Target, a WSC domain-containing protein from Nectriaceae: MKISFVPLAFVAALAGFGEARNCTPKLDHCGHFLLDIGKYYSTISDELTRATKATCFKKSQINDALFSCGPNGTIKFKKYCKNGCQVGAMGKHDYCWT

Starting nanobody, numbered sequentially along its chain: EVQLVESGGGLVQAGGSLRLSCAASGSISNVKYIGWYRQAPGKQRVVVASISPGRPIKYSNSVKGRFTISRDNAKNTVYLQMNSLKPEDTAVYYCWLIYGPRDEYWGQGTQVTVSS

Co-folded model of the target and the binder:
């Protein structure tokens, strides 16, 4: 029995055009993926400032930071990906290249 | 909807080469993320190489220096040149594309078998 699911993929595609899509709770996401799905720039900047105490960030720092996703689209900084951040398959964590 | 078709797999002796192709039914010029994954028997599907637009090309450590990912936007095709093949490279190889927020596509896979 497989419940893996074309419906979920279709919903994601439709929701993606509607602006401000929230990240998926309990999954890790790359900064550049968060920027693709919604209006995450200020949220990323605020969280990086909280976690690192810096006030300015390079494009690579934003794009290649890894965040955990919480309820209602909240995020928490996990780490910078030294070798870049890879978007994972649907329903799987994003991760750092080693 | 985009369809992906992998080709170029087969049986090859260790030390040999294969070139995989992944033909997309739509334009890949606007794709956000592109890569090749593989799944060995009894293992989880894992990333092998990535050639996402605007991002550096990346390889898993197990294939670095032996495999080369490339793409041809005019032909809507992604390639994986596999050299110095080892029995450990035996797997089903899948191409993978994401065009936008969770708009993900996988090919059917192509079998690569490397005999010793």
């Amino acid at each position: 029995m497989k419940i893996s699911f074309v419906p979920l993929a279709f919903v994601a595609a439709l929701a993606g055009f509607g602006e401000a899509r929230n990240c998926t709770p309990k999954l890790d996401h790359c900064g550049h993926f968060l920027l693709d799905i919604g209006k995450y720039y200020s949220t990323i900047s605020d969280e990086l400032t909280r976690a690192t105490k810096a006030t300015c960030f390079k494009k690579s720092q934003i794009n290649d930071a890894l965040f955990s996703c919480g309820p209602n689209g909240t995020i928490k900084f996990k780490k910078y990906c030294k070798n870049g951040c890879q978007v994972g398959a649907m329903g799987k964590h994003d991760y750092c290249w080693t | 909807e985009v369809q992906l078709v992998e080709s170029g797999g087969g049986l090859v002796q260790a030390g040999g080469s294969l070139r995989l192709s992944c033909a997309a039914s739509g334009s890949i010029s606007n794709v956000k993320y592109i890569g090749w994954y593989r799944q060995a028997p009894g293992k989880q599907r894992v990333v092998v190489a990535s050639i996402s637009p605007g991002r550096p090309i990346k390889y898993s450590n197990s294939v670095k220096g032996r495999f080369t990912i490339s793409r041809d936007n005019a032909k809507n095709t992604v390639y994986l040149q596999m050299n110095s093949l080892k029995p450990e490279d035996t797997a089903v190889y899948y191409c993978w594309l994401i065009y936008g927020p969770r708009d993900e596509y996988w090919g059917q896979g192509t079998q690569v078998t490397v005999s010793s």

All structures and outcomes here were computed rather than measured, and real binding may differ.

The first variant put Tyr33Gly/Pro101Tyr into the starting binder. In CDR1, Tyr33 had hydrogen-bonded to target His32 and Asp36 and rested against His32 and Val87, while Pro101 in CDR3 lay on target Ile37. The variant was predicted to underperform the start by a wide margin and could not be placed reliably on the target. Removing the ring at 33 or the loop-stiffening proline could each have been responsible.

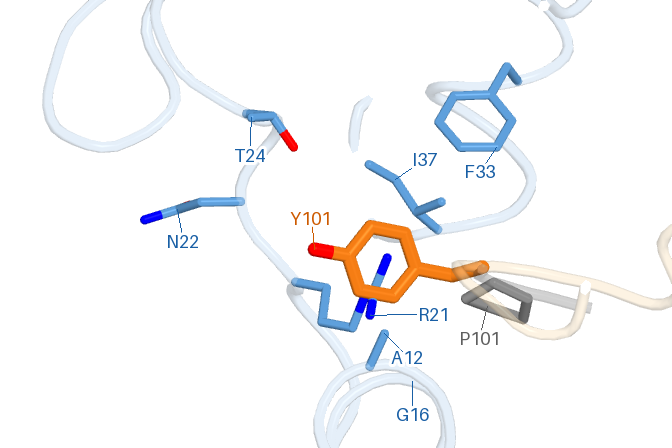
Pro101Tyr laid onto the earlier pose near target Arg21, Phe33 and Ile37, with the old side chain gray, the new one orange and target residues blue. Dashes in these pictures mark polar contacts in a single prediction; the text follows the consensus of the predictions, so the two can differ.

Lys32Thr/Ser50Thr altered binder Lys32, which had grazed target Asp36, and Ser50 in CDR2, which sat against target Trp97. The modelled grip loosened, and no dependable binding geometry emerged. The lost positive charge near Asp36, or an added methyl beside Trp97, may have been the cause.

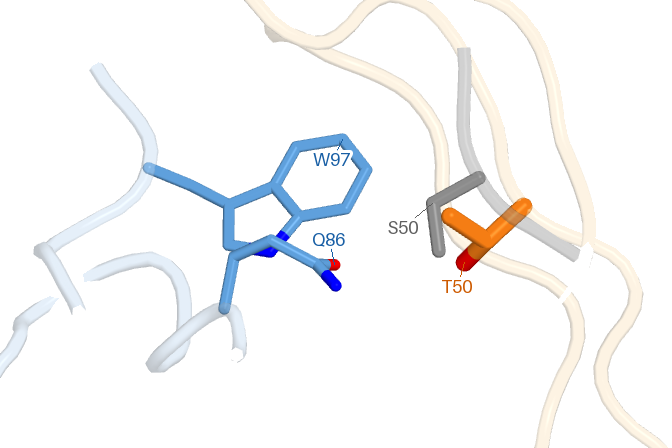
Ser50Thr beside target Gln86 and Trp97.

Tyr59Phe removed the hydroxyl from a CDR2 residue that had only brushed target Trp97. The substitution compromised predicted affinity and left the binder's placement uncertain. So faint a contact did not explain the loss.

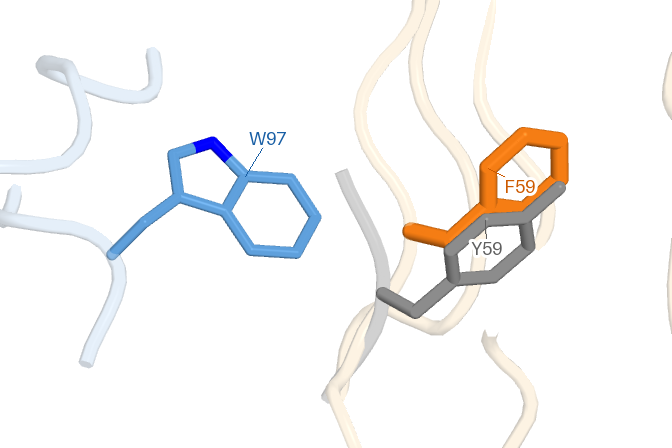
Tyr59Phe with target Trp97.

Next came Arg55Gly/Ile98Thr/Arg102Tyr. Arg55 in CDR2 had formed a salt bridge with target Asp64, leaned on His32, and hydrogen-bonded to His32 and the Cys85 backbone. In CDR3, Ile98 had skimmed target Val87 and Gly88, and Arg102 sat near the like charge of target Arg21. Binding was expected to be much weaker, with no clear docking arrangement. Stripping the well-connected Arg55 was a plausible cause, though the substitutions were not separated.

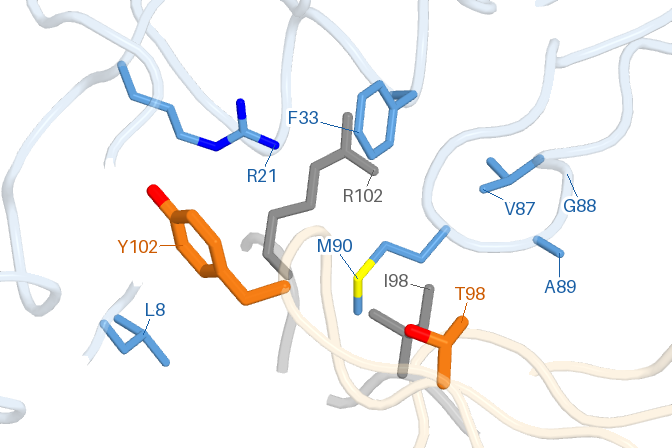
Arg102Tyr and Ile98Thr near target Arg21, Phe33, Val87 and Met90.

Tyr33Arg/Arg55Met replaced the binder side chains that had held target His32 and reached the target's acidic Asp36 and Asp64. It fell far behind the current lead, still the starting design, in a prediction that gave no trustworthy complex. Methionine could not supply the salt bridge, and arginine may have fitted poorly in the space left by the ring.

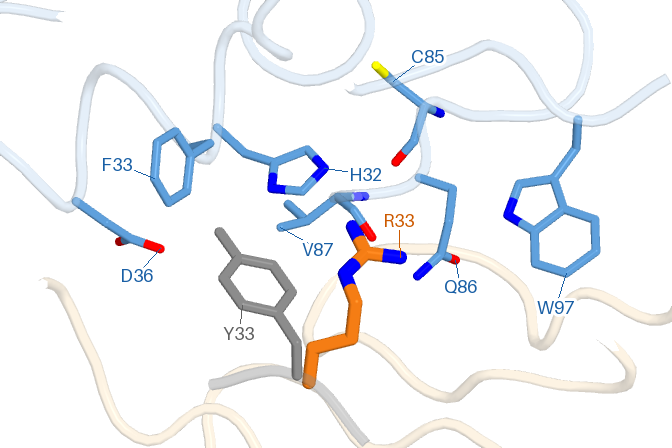
Tyr33Arg overlaid on the earlier pose, among target His32, Asp36 and Val87.

In Lys58Gln/Pro101Gln/Arg102His, the CDR2 lysine had lain along target Trp97 and hydrogen-bonded to the Asn83 backbone, while the proline had touched target Ile37 and the arginine neighboured Arg21. The predicted grip stayed about the same, and the variant was not kept. Gln58 preserved the lysine's contacts, suggesting that they needed no charge. Gln101 met target Arg21 and Ile37 and bonded to the Ile37 backbone, and His102 reached target Met90. The binder's Gly54 backbone gained a hydrogen bond to target Asn63, but Tyr33 lost its hydrogen bonds and Arg55 its bond to target His32, so gains and losses may have cancelled.

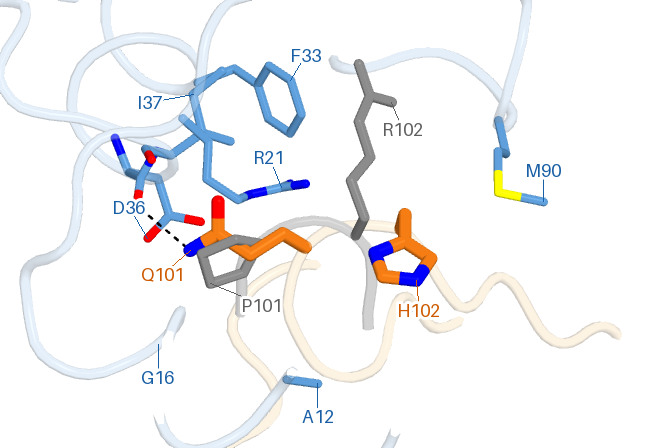
Pro101Gln and Arg102His with target Arg21, Ile37 and Met90.

Tyr33Asn/Trp96Glu exchanged two binder aromatics that had rested on target Val87, the tyrosine also bonding to His32 and Asp36. Computed affinity dropped sharply, and the binder found no convincing position. The pair probably removed nonpolar cover from Val87 while bringing a charge close to it.

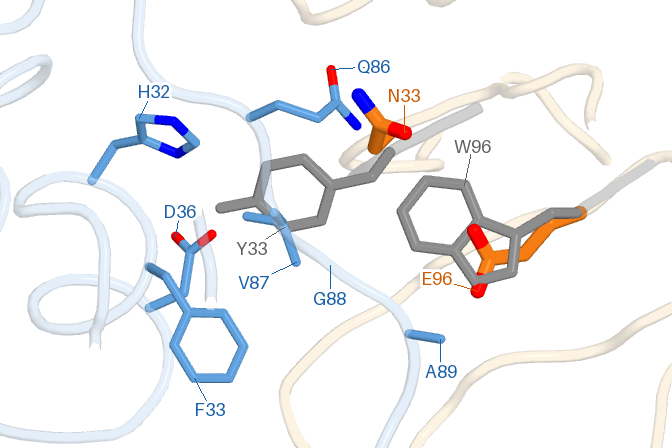
Tyr33Asn and Trp96Glu on the earlier pose, near target His32, Asp36 and Val87.

Tyr33Phe/Ile98Leu removed the hydroxyl that had bonded to target His32 and Asp36 and reshaped the side chain next to target Val87 and Gly88. Binding was expected to be little different, and the current lead stood. Phe33 still lay against target His32 and Val87, and Leu98 lightly touched Val87. Target Ala89 gained contact with binder Trp96 and lost it with Glu104, while binder Arg55 let go of the target Cys85 backbone. The tyrosine's hydrogen bonds therefore looked dispensable.

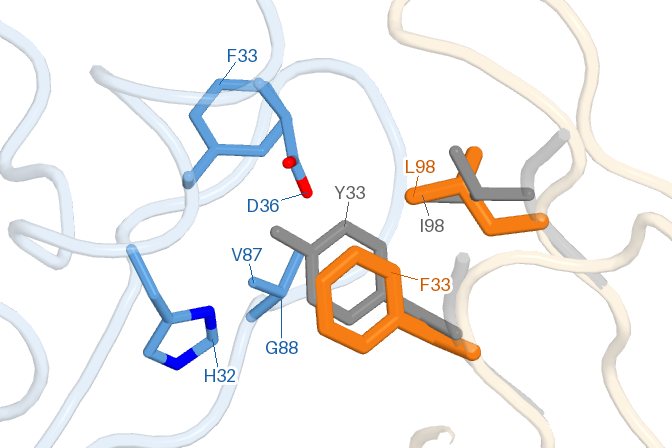
Tyr33Phe and Ile98Leu beside target His32, Asp36, Val87 and Gly88.

Tyr33Pro/Arg55Gly/Arg102Lys again changed the binder's partners for target His32, along with the arginine near target Arg21. The variant was predicted to trail the current lead badly, without a settled binding mode. Proline and glycine could not reproduce the old side-chain interactions and may have disturbed the backbone, while lysine kept the positive charge.

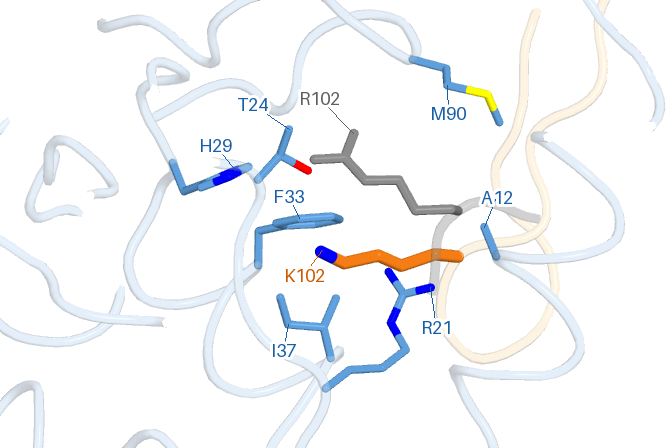
Arg102Lys superimposed on the earlier pose, with target Arg21, Phe33 and Met90.

The binder was then altered by Tyr33Val/Gly100Arg/Arg102Tyr. Tyr33 had engaged target His32, Asp36 and Val87, Gly100 in CDR3 had no lasting contact, and Arg102 lay near target Arg21. The modelled grip tightened greatly, and this became the current lead.

Arg100 formed a salt bridge with Asp36 on a target helix. Tyr102 settled against target Phe33 and Met90 and hydrogen-bonded to the loop backbone at Gly88, Ala89 and Met90, while Val33 only grazed target Gln86. The binder shifted, bringing its Lys32 onto target His32 and Asp36 and its Trp96 onto target Gly88. In exchange, binder Val47 left target Tyr95, Ser50 left target Trp97, and Arg55 lost its hydrogen bond to target His32. Moving positive charge from near Arg21 to Asp36 probably helped, as did the new aromatic packing. No single substitution could be credited, and Arg102Tyr had already appeared in a much poorer variant.

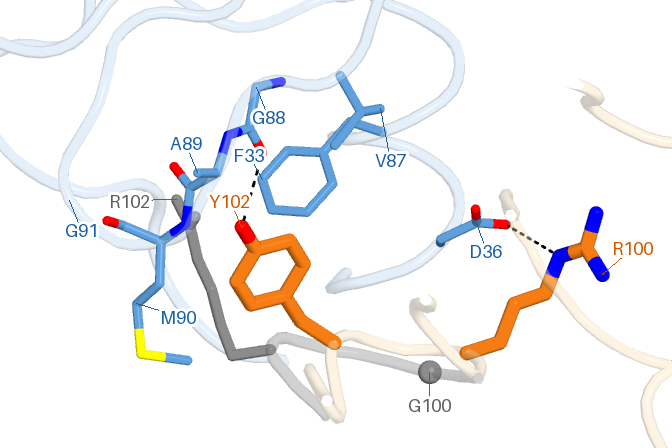
Arg102Tyr and Gly100Arg with target Phe33, Asp36 and Gly88 to Met90.

Lys32Gln/Arg100Asn/Pro101Ala was made on this new background. Lys32 and Arg100 had both paired with target Asp36, the lysine also bonding to target His32, and Pro101 lay on target Ile37. The set severely compromised predicted affinity and yielded no reliable complex. Neutralizing the partners of Asp36 was a likely reason, although losing the proline may have contributed.

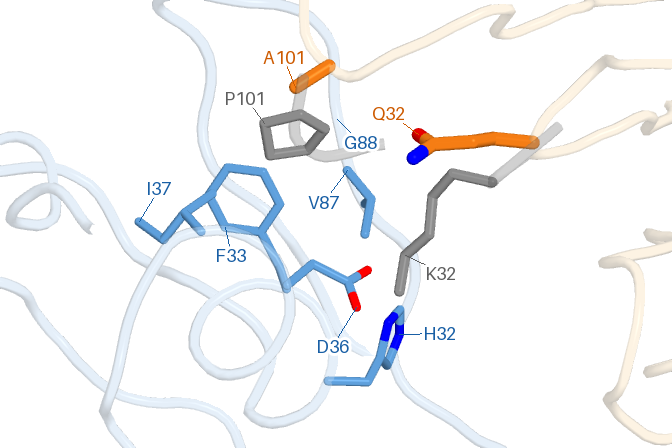
Lys32Gln and Pro101Ala near target His32, Asp36 and Ile37.

Ile98Thr, now alone, changed a binder residue in slight contact with target Val87 and Gly88. It was expected to make binding far weaker, and the docking became uncertain. The contacts did not account for so large an effect; a smaller, more polar side chain may have supported CDR3 less well. This substitution might also have caused the earlier loss with Arg55Gly/Ile98Thr/Arg102Tyr.

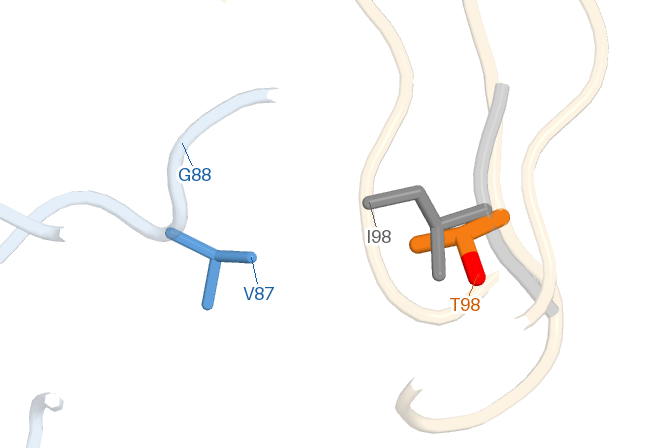
Ile98Thr laid onto the earlier pose beside target Val87 and Gly88.

In Tyr59Glu/Trp96Ser/Tyr102Ser, Tyr59 had skimmed target Trp97, Trp96 had covered target Val87 to Ala89, and Tyr102 had held target Phe33, Met90 and the adjoining loop backbone. The variant was computed to underperform the current lead heavily, with no well-defined placement. Serines were probably too small to replace the rings against that loop, and the glutamate's share was unknown.

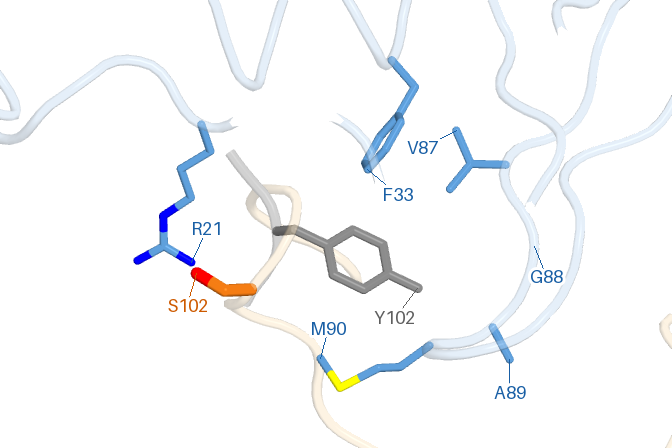
Tyr102Ser overlaid on the earlier pose, with target Phe33 and Val87 to Met90.

Ser52Gln lengthened a CDR2 residue that had made no persistent contact with the target. The predicted grip tightened, and the substitution was carried forward. Gln52 lay against target Gln86 and hydrogen-bonded to the backbone of Cys85 and Val87. Its amide apparently reached backbone groups that serine could not, outweighing the loss of binder Tyr102's hydrogen bonds farther along the same target loop.

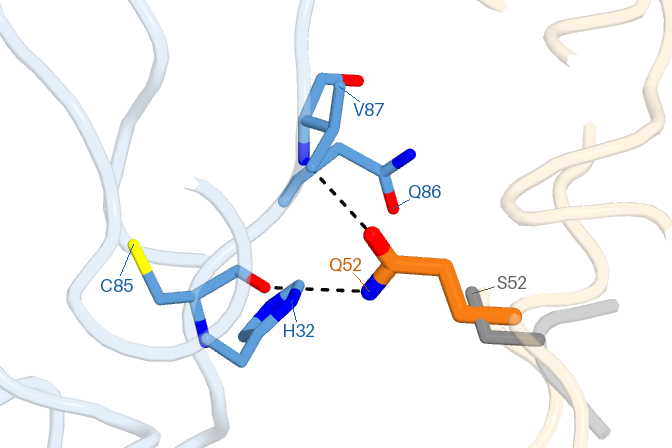
Ser52Gln with target His32, Cys85, Gln86 and Val87.

Pro53Ser/Ile98Leu changed a CDR2 proline with no regular target partner and the isoleucine at the edge of target Val87 and Gly88. The pair boosted predicted affinity and became the current lead. Ser53 likewise made no steady contact, but Leu98 met target Met90. Binder Trp96 gained packing on target Val87 and Tyr102 on target Ile37, while Lys32 lost its bond to the target His32 backbone. Better nonpolar fit was a reasonable explanation, but leucine had brought no net gain alongside Tyr33Phe, so the shifted pose or Ser53 may have mattered.

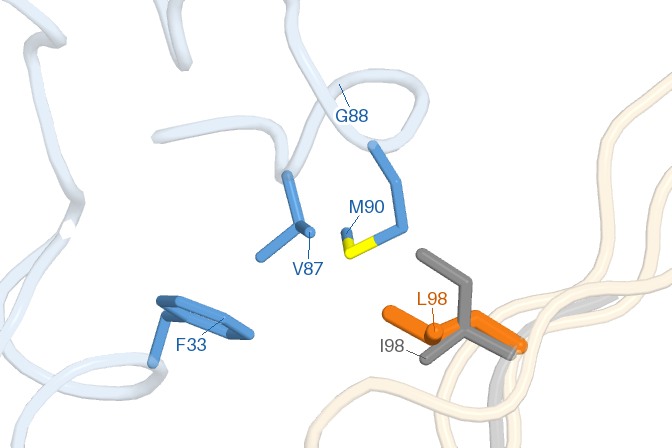
Ile98Leu among target Phe33, Val87, Gly88 and Met90.

Tyr59Lys/Leu98Arg/Tyr102Phe followed. Tyr59 had brushed target Trp97, Leu98 had rested on target Met90, and Tyr102 had fitted among target Arg21, Phe33, Ile37 and Met90. Binding was expected to be weaker, and the set was dropped. Lys59 stayed marginal, Arg98 traded Met90 for target Val87 and a bond to the Gly88 backbone, and Phe102 kept only target Arg21 and Ile37. Binder Trp96 came off target Val87, and framework Trp106 off target Ala89. Thinner packing around Met90 and its loop probably explained the decline.

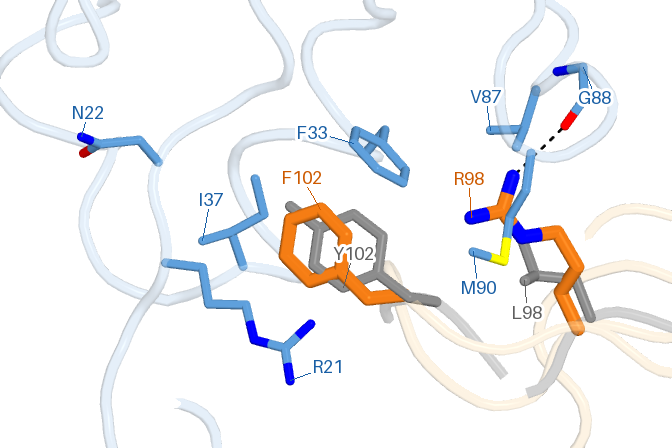
Tyr102Phe and Leu98Arg near target Arg21, Phe33, Ile37, Val87 and Met90.

Gln52Arg replaced the binder amide that had bonded to target Gln86 and the backbone on either side. The variant was predicted to fall well short of the current lead. Arg52 instead lay on target His32 and formed a salt bridge with Asp64, while binder Arg55 lost its packing on His32. Binder Leu98 moved from target Met90 to Val87, and Ser50 regained target Trp97. The new salt bridge apparently could not repay the lost hydrogen bonds, and the arginines may have competed for one site.

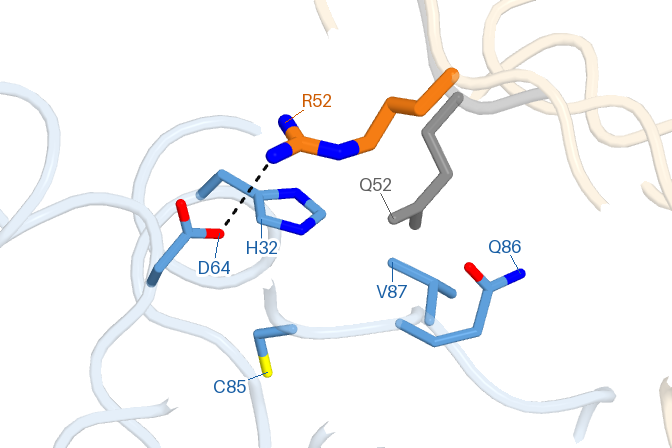
Gln52Arg with target His32, Asp64 and Cys85 to Val87.

The best design carried Tyr33Val/Ser52Gln/Pro53Ser/Ile98Leu/Gly100Arg/Arg102Tyr. It was predicted to bind far better than the start, with a confidently modelled interface.

Final sequence: EVQLVESGGGLVQAGGSLRLSCAASGSISNVKVIGWYRQAPGKQRVVVASIQSGRPIKYSNSVKGRFTISRDNAKNTVYLQMNSLKPEDTAVYYCWLLYRPYDEYWGQGTQVTVSS

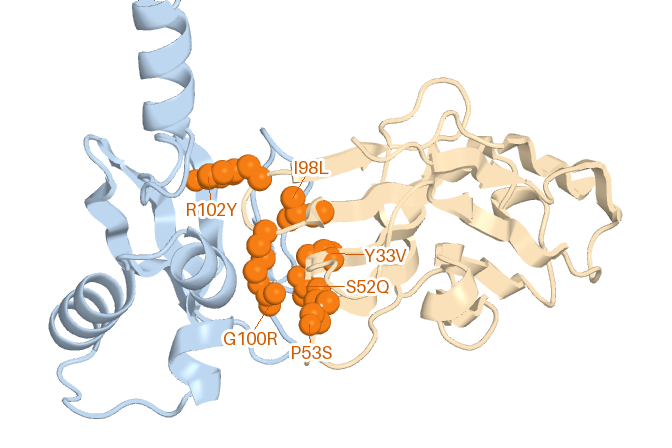
The whole final complex, with the target pale blue, the binder pale orange and side chains that differ from the start as orange spheres.

Overall, the predictions favored a binder that covered the target loop from Cys85 to Met90 and the nearby Phe33 and Ile37. That meant large aromatics at binder positions 96 and 102, an aliphatic residue such as leucine at 98, and a neutral amide at 52 long enough to reach the loop backbone. Binder Pro101 on target Asp36 and Ile37, Glu104 on target Met90, and Trp106 on target Ala89 extended this surface. Binder Val47 and Lys58 covered target Trp97, and Ser50 bonded to target Gln86.

Positive charge was favored at binder positions 32 and 55, facing target Asp36 and Asp64. Binder Arg100 arrived with the largest gain, although its salt bridge was not among the final contacts, and position 33 needed no ring in the shifted pose. Single substitutions argued against threonine at 98, arginine at 52 and phenylalanine at 59. Combined ones argued, less directly, against shrinking the CDR3 aromatics or removing the basic side chains that met the target's aspartates.